# Minibinder substitutions against a DUF6966 domain-containing protein

The target is a DUF6966 domain-containing protein from Xanthomonadaceae.

Target sequence: MDDRAAQLDELIRELSALCDLLARDSACEWRRHFVSCLHQAEALTDNPLDQQSLNLLSGSVMSVFGGMGSFNDYVPFKHGRLIAGMEALDEASGRVHEAALALRVIAVRD

Starting binder sequence: MYEELLEAIVSRFERMKKYGGEEFGEIIVVPDYSKEEILSWLKEREKETDFSENMKEAIREAIRLIESE

Structure prediction before any mutation:
Amino acid sequence: MDDRAAQLDELIRELSALCDLLARDSACEWRRHFVSCLHQAEALTDNPLDQQSLNLLSGSVMSVFGGMGSFNDYVPFKHGRLIAGMEALDEASGRVHEAALALRVIAVRD
Amino acid sequence: MYEELLEAIVSRFERMKKYGGEEFGEIIVVPDYSKEEILSWLKEREKETDFSENMKEAIREAIRLIESE
Repeated sequence: MDDRAAQLDELIRELSALCDLLARDSACEWRRHFVSCLHQAEALTDNPLDQQSLNLLSGSVMSVFGGMGSFNDYVPFKHGRLIAGMEALDEASGRVHEAALALRVIAVRD
Repeated sequence: MYEELLEAIVSRFERMKKYGGEEFGEIIVVPDYSKEEILSWLKEREKETDFSENMKEAIREAIRLIESE
């Protein structure tokens, strides 16, 4: 469980970094989602960790990494050009996804 | 220049394929394609109505930049 606590801390750091990047686009709807995930993750650090709660957090984070209309469809584009200062978005997004996946325990048959 | 914007657009298509299971056919990678091929690819993608407005606006601007060059 202590490596689970370290994994949760890593996800918190990555979510915070992603939220900071998304703040550069005030119209970005995705920031609200990731701020909600960050608050959920922080609440878990105040309580004993259980795998079901970590799986729910992981699922919430990963739920927006999909196809058309998802976070993967988001281009940091405003006023006819790419938003300055968001060049790290793809890397930050990937780190969030990987950190969330690391928390997840996929149910397997005994 | 349209190339930076095009790369951002292509990156999203790769992410949607990787994480969302979307199939878009061949994903064009600059610089292996002519302006005409890139423009044709963008115009075909522009027909898709399910993209976010953010992506649609990016595609339209890329088309405008190529046609104005």

All structures and outcomes here are computed predictions that have not been verified by measurement.

## R12E + E48R

Relative to the starting design, R12E + E48R is predicted to make a far poorer binder. The binder's R12 forms a salt bridge with target D90 and hydrogen-bonds to the backbone of target Y74, while E48 lies against target M68. The mutant cannot be placed reliably on the target. Glutamate at 12 would plausibly repel D90, though E48R may contribute.

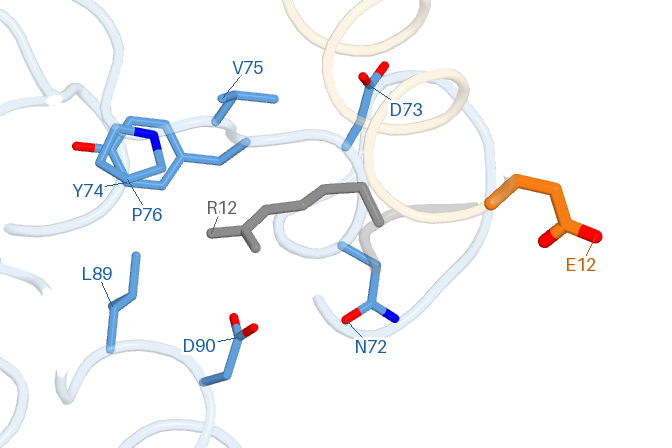
R12E overlaid on the earlier pose near target Y74 and D90, with the old side chain gray, the new one orange and target residues blue. The close-ups each come from a single predicted structure, whose polar contacts are dashed; a bond that most other predictions lack is treated as absent in the text.

## K17E + M55F

Consider K17E + M55F: it helps predicted binding and becomes the best design so far. Binder position 17 makes no consistent target contact with either side chain. F55 keeps methionine's contact with target V75 and also reaches target D73, suggesting that the ring covers this loop better, although neither substitution is tested alone. Elsewhere, binder E61 gains contact with target G80, and binder S11 loses its hydrogen bond to target D90.

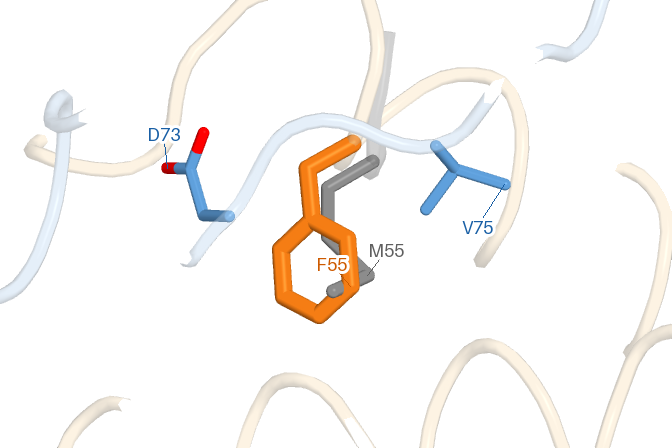
M55F beside target D73 and V75.

## R15N + F55R

Judged against the best design so far, R15N + F55R greatly diminishes predicted binding. No dependable complex emerges. Asparagine is probably too short to replace binder R15's hydrogen bond to target N72, and cannot form its salt bridge with target D90. R55 also puts a charge where a ring met the target's nonpolar V75.

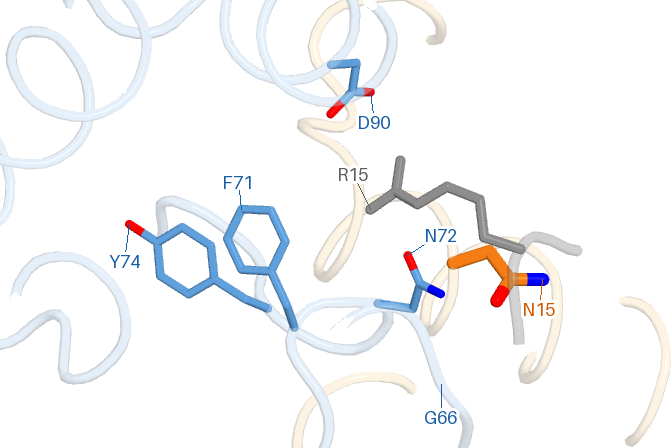
R15N overlaid on the earlier pose near target N72 and D90.

## R12M + Y19H + D50H

R12M + Y19H + D50H is expected to make a much weaker binder, with no clear docking position. Methionine cannot supply binder R12's salt bridge or side-chain hydrogen bond. The other substitutions may disturb binder Y19's contact with target H97 and the loop where binder D50 bonds, backbone to backbone, with target G69.

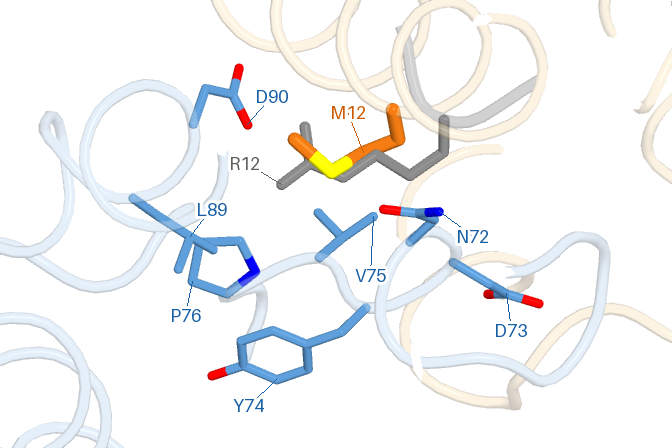
R12M near target Y74, V75 and D90.

## L5F + E22D

Next is L5F + E22D, which badly hurts predicted binding and leaves the binder's placement uncertain. Binder L5, in the first helix, rests against target F77 and L82, where a larger ring may crowd. Binder loop residue E22 hydrogen-bonds to the backbone of target M68, which the shorter aspartate may not reach.

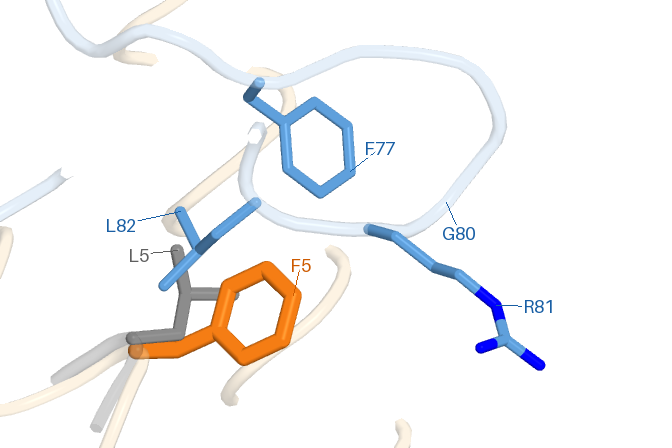
L5F beside target F77 and L82.

## E22K + F24K + F51N

Against the best design so far, E22K + F24K + F51N confers far weaker modelled binding. All three original binder loop residues touch target M68, and the mutant finds no reliable fit. Replacing the phenylalanines with charged or polar side chains probably strips hydrophobic cover from that methionine, though the charge reversal at 22 could also matter.

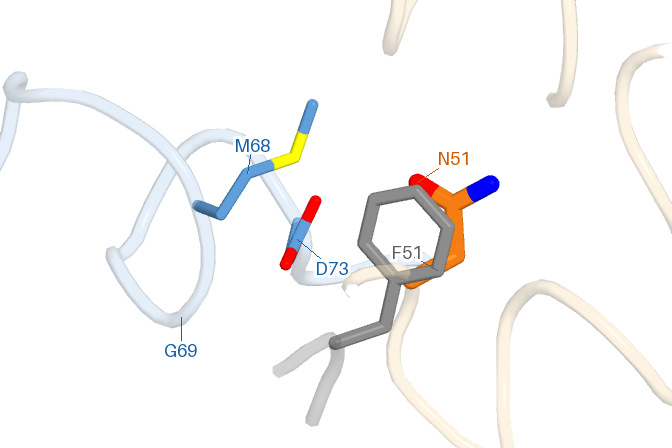
F51N near target M68, G69 and D73.

## R12M + M16N

With R12M + M16N, the binder is predicted to be far poorer, and its orientation is unresolved. Binder R12's polar bonds are again removed. One helical turn away, M16 lies along target G67, M68, N72 and D73, a surface that a small amide may cover poorly.

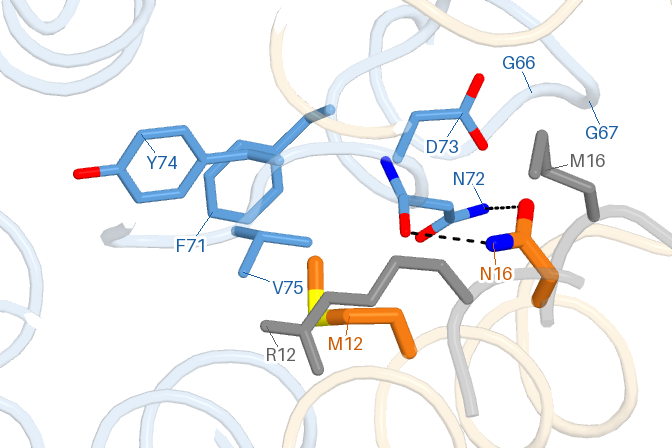
R12M + M16N near target G67, N72, D73 and Y74.

## S11D + E48L

Take S11D + E48L: it leaves predicted binding about the same and is not carried forward. Binder D11 sits near the like charge of target D90, L48 gives up the contact with target M68, and binder N54 loses contact with target V75. These changes look unfavorable, so the tolerance suggests that positions 11 and 48 are peripheral.

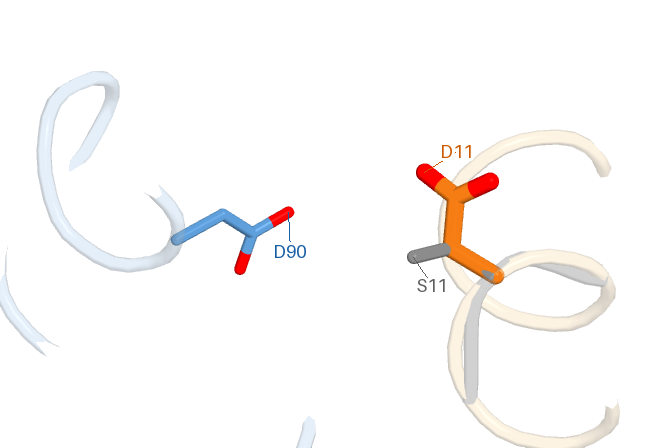
S11D beside target D90.

## R12V + E61P

R12V + E61P confers sharply diminished predicted binding, with no trustworthy arrangement of the complex. Valine has neither the reach nor the charge that binder R12 uses at target Y74 and D90. Proline may also distort the binder's third helix, where E61 meets target F77 and G80.

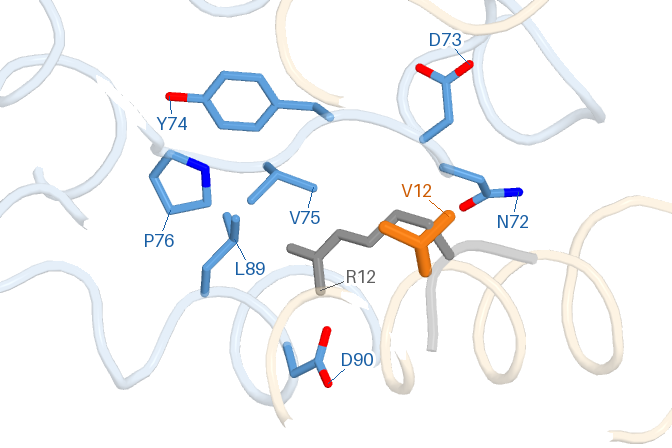
R12V near target Y74, V75 and D90.

## R15T + S52N

Relative to the best design so far, R15T + S52N is modelled as a much poorer binder that cannot be docked with confidence. Threonine probably forfeits binder R15's bonds to target N72 and D90. Binder S52 hydrogen-bonds to target D73 through both backbone and side chain, a close geometry that asparagine may upset.

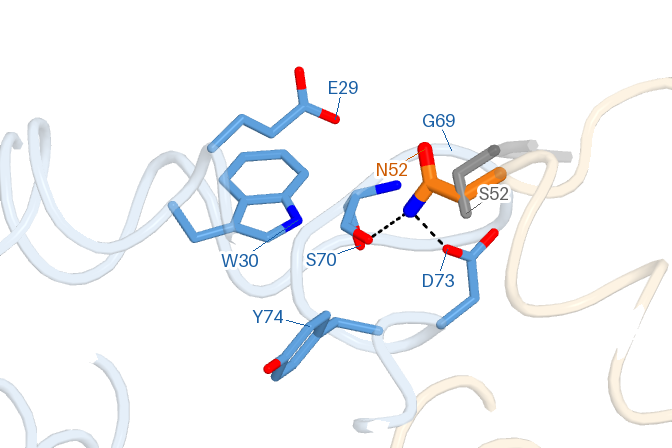
S52N near target G69, S70 and D73.

## R12Q + F55K

Turning to R12Q + F55K, predicted binding suffers heavily, and the model settles on no convincing complex. Glutamine at binder position 12 can donate hydrogen bonds but cannot pair charges with target D90. Lysine at 55 removes the aromatic face against target V75. Either loss could explain the result.

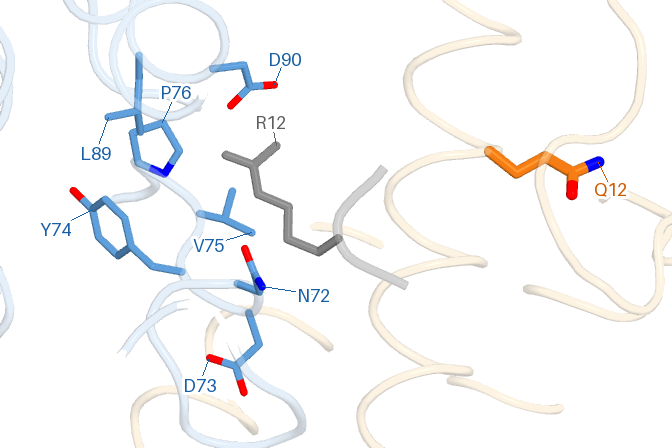
R12Q overlaid on the earlier pose near target Y74 and D90.

## E4M + Y19R + E57K

Judged against the best design so far, E4M + Y19R + E57K greatly reduces expected binding. Binder E4 only grazes target L82, whereas Y19 lies against target H97 and E57 against target F77. Disturbing those contacts with aromatic rings may be costly, but the mutant's placement is too uncertain to show a cause.

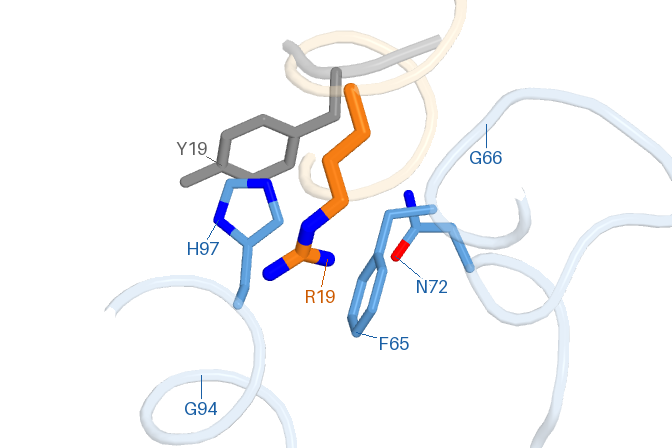
Y19R overlaid on the earlier pose near target F65 and H97.

## E22Q + F55D

E22Q + F55D is predicted to make a far weaker binder, without a well-defined bound position. Glutamine could in principle retain binder E22's hydrogen bond to the target backbone. Aspartate at 55 seems the likelier problem, since it removes the ring from target V75 and brings negative charge toward target D73.

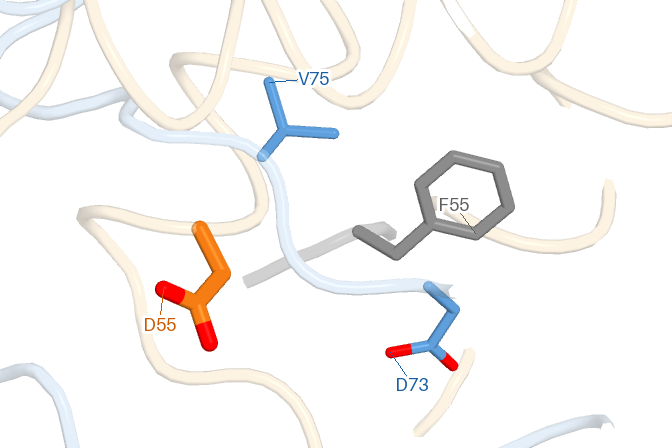
F55D overlaid on the earlier pose beside target D73 and V75.

## M16V + V29S + V30F

Now consider M16V + V29S + V30F. It helps predicted binding, and all three substitutions are carried forward. Binder V16 retains methionine's contacts with target G67, M68, N72 and D73, so a compact nonpolar side chain appears sufficient. Binder loop positions 29 and 30 have no lasting target contact before or after.

Elsewhere, binder E4 gains a hydrogen bond to the backbone of target L82, Y19 reaches target G66, and F51 reaches target D73. Binder L5 leaves L82, while E22 loses its contact with target G67 and its bond to target M68. No single substitution can be credited.

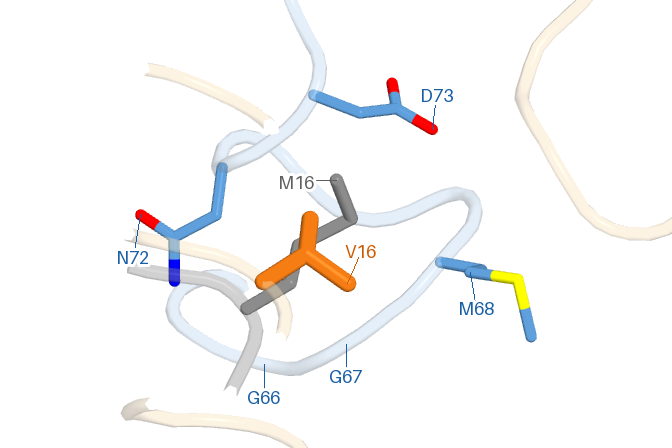
M16V near target G67, M68, N72 and D73.

## K43R + E61A

Against this new best design, K43R + E61A confers diminished predicted binding. Binder position 43 makes no steady contact either way. A61 still touches target F77 but loses glutamate's contact with target G80 and the hydrogen bond to its backbone, a plausible cause. The binder's L65 contact with G80 and E4 bond to target L82 also disappear, although L5 regains L82 and R15 bonds to the backbone of target N72.

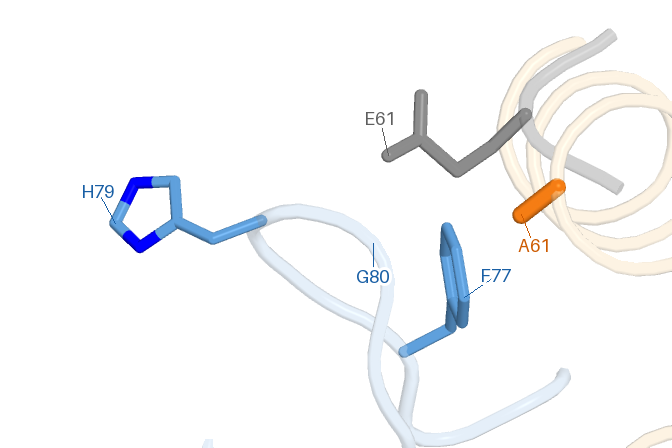
E61A near target F77, H79 and G80.

## D50G + F55M

D50G + F55M is computed to make a far poorer binder. Binder G50 only brushes the target and loses the backbone hydrogen bond with target G69, perhaps because glycine loosens the loop. M55 keeps target V75 but loses D73. Hydrogen bonds from binder E4, N54 and E61 to the target backbone also vanish, suggesting a wider shift.

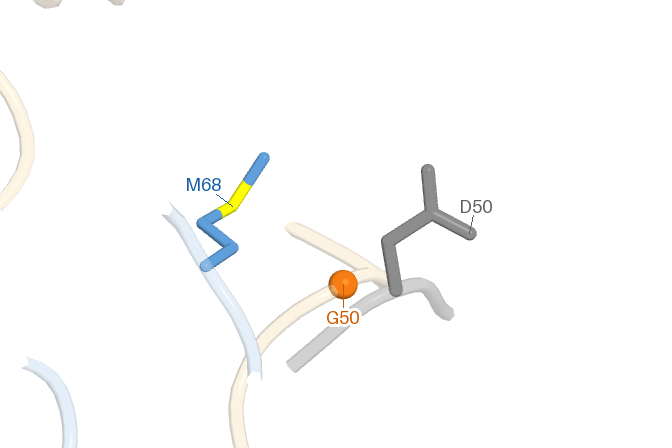
D50G beside target M68.

## L5V + L65S

Take L5V + L65S, which severely hurts predicted binding. Binder V5 still touches target F77, but S65 loses leucine's contact with target G80, so the third helix may need nonpolar bulk here. Other contacts rearrange: for example, binder E4 loses its bond to target L82, while E22 regains its bond to target M68. The contacts do not fully explain so large a drop.

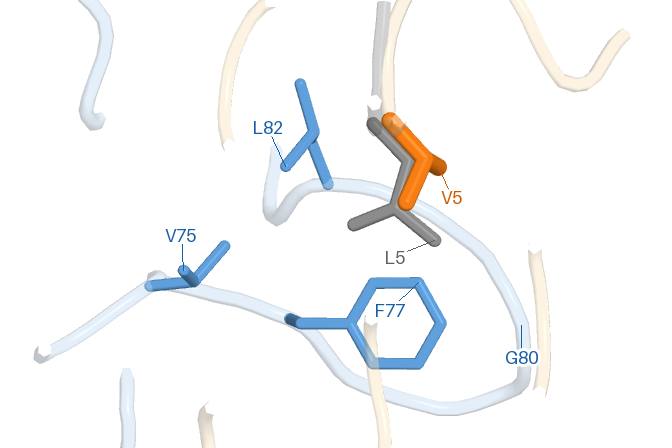
L5V near target F77, G80 and L82.

## L6Y + S11R

Judged against the best design so far, L6Y + S11R confers improved predicted binding and is kept. Binder position 6 has no consistent target contact, and R11, like serine, only skims target D90. A favorable charge nearby may help, but no salt bridge appears.

The gain may be indirect. Binder F13 now meets target M68, R15 hydrogen-bonds to target N72, and N54 touches target Y74. Meanwhile, binder V16, Y19 and E22 lose contact with target D73, G66 and M68, respectively.

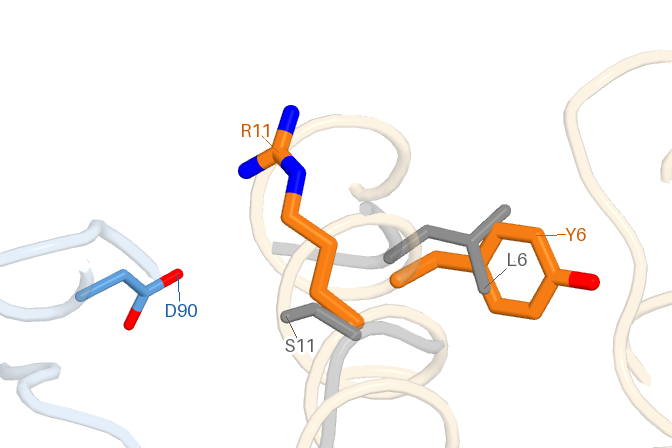
L6Y + S11R with target D90.

## The resulting design

The best design overall carries L6Y + S11R + M16V + K17E + V29S + V30F + M55F. It is predicted to bind far better than the start, with a confidently modelled interface.

Final binder sequence: MYEELYEAIVRRFERVEKYGGEEFGEIISFPDYSKEEILSWLKEREKETDFSENFKEAIREAIRLIESE

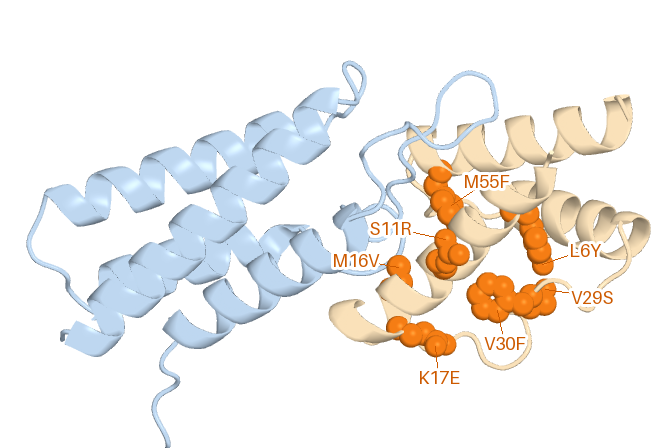
The whole final complex, with the target pale blue, the binder pale orange and side chains that differ from the start as orange spheres.

## What the predictions favor

Every mutant combines substitutions, so preferences at single positions are inferences. In the binder's first helix, the predictions favor arginines at 12 and 15, which pair with target D90 and hydrogen-bond to the target loop from F71 to Y74. They also favor a nonpolar residue at 16, where valine suffices, and tyrosine at 19 against target F65 and H97.

Target M68 appears to want aromatic cover, supplied by binder F13, F24, F51 and F55, with F55 also spanning target D73 and V75. Binder D50 and S52 hold target G69 and D73 through hydrogen bonds. Around target F77, G80 and L82, the favored binder has leucines at 5 and 65 and glutamates at 4, 57 and 61, with E4 and E61 reaching the target backbone.

The predictions argue against replacing either key arginine, putting charge at 55, making 24 and 51 polar, introducing glycine at 50, or shortening 61 and 65. Binder positions 6, 11, 17, 29 and 30 appear to offer more room for variation.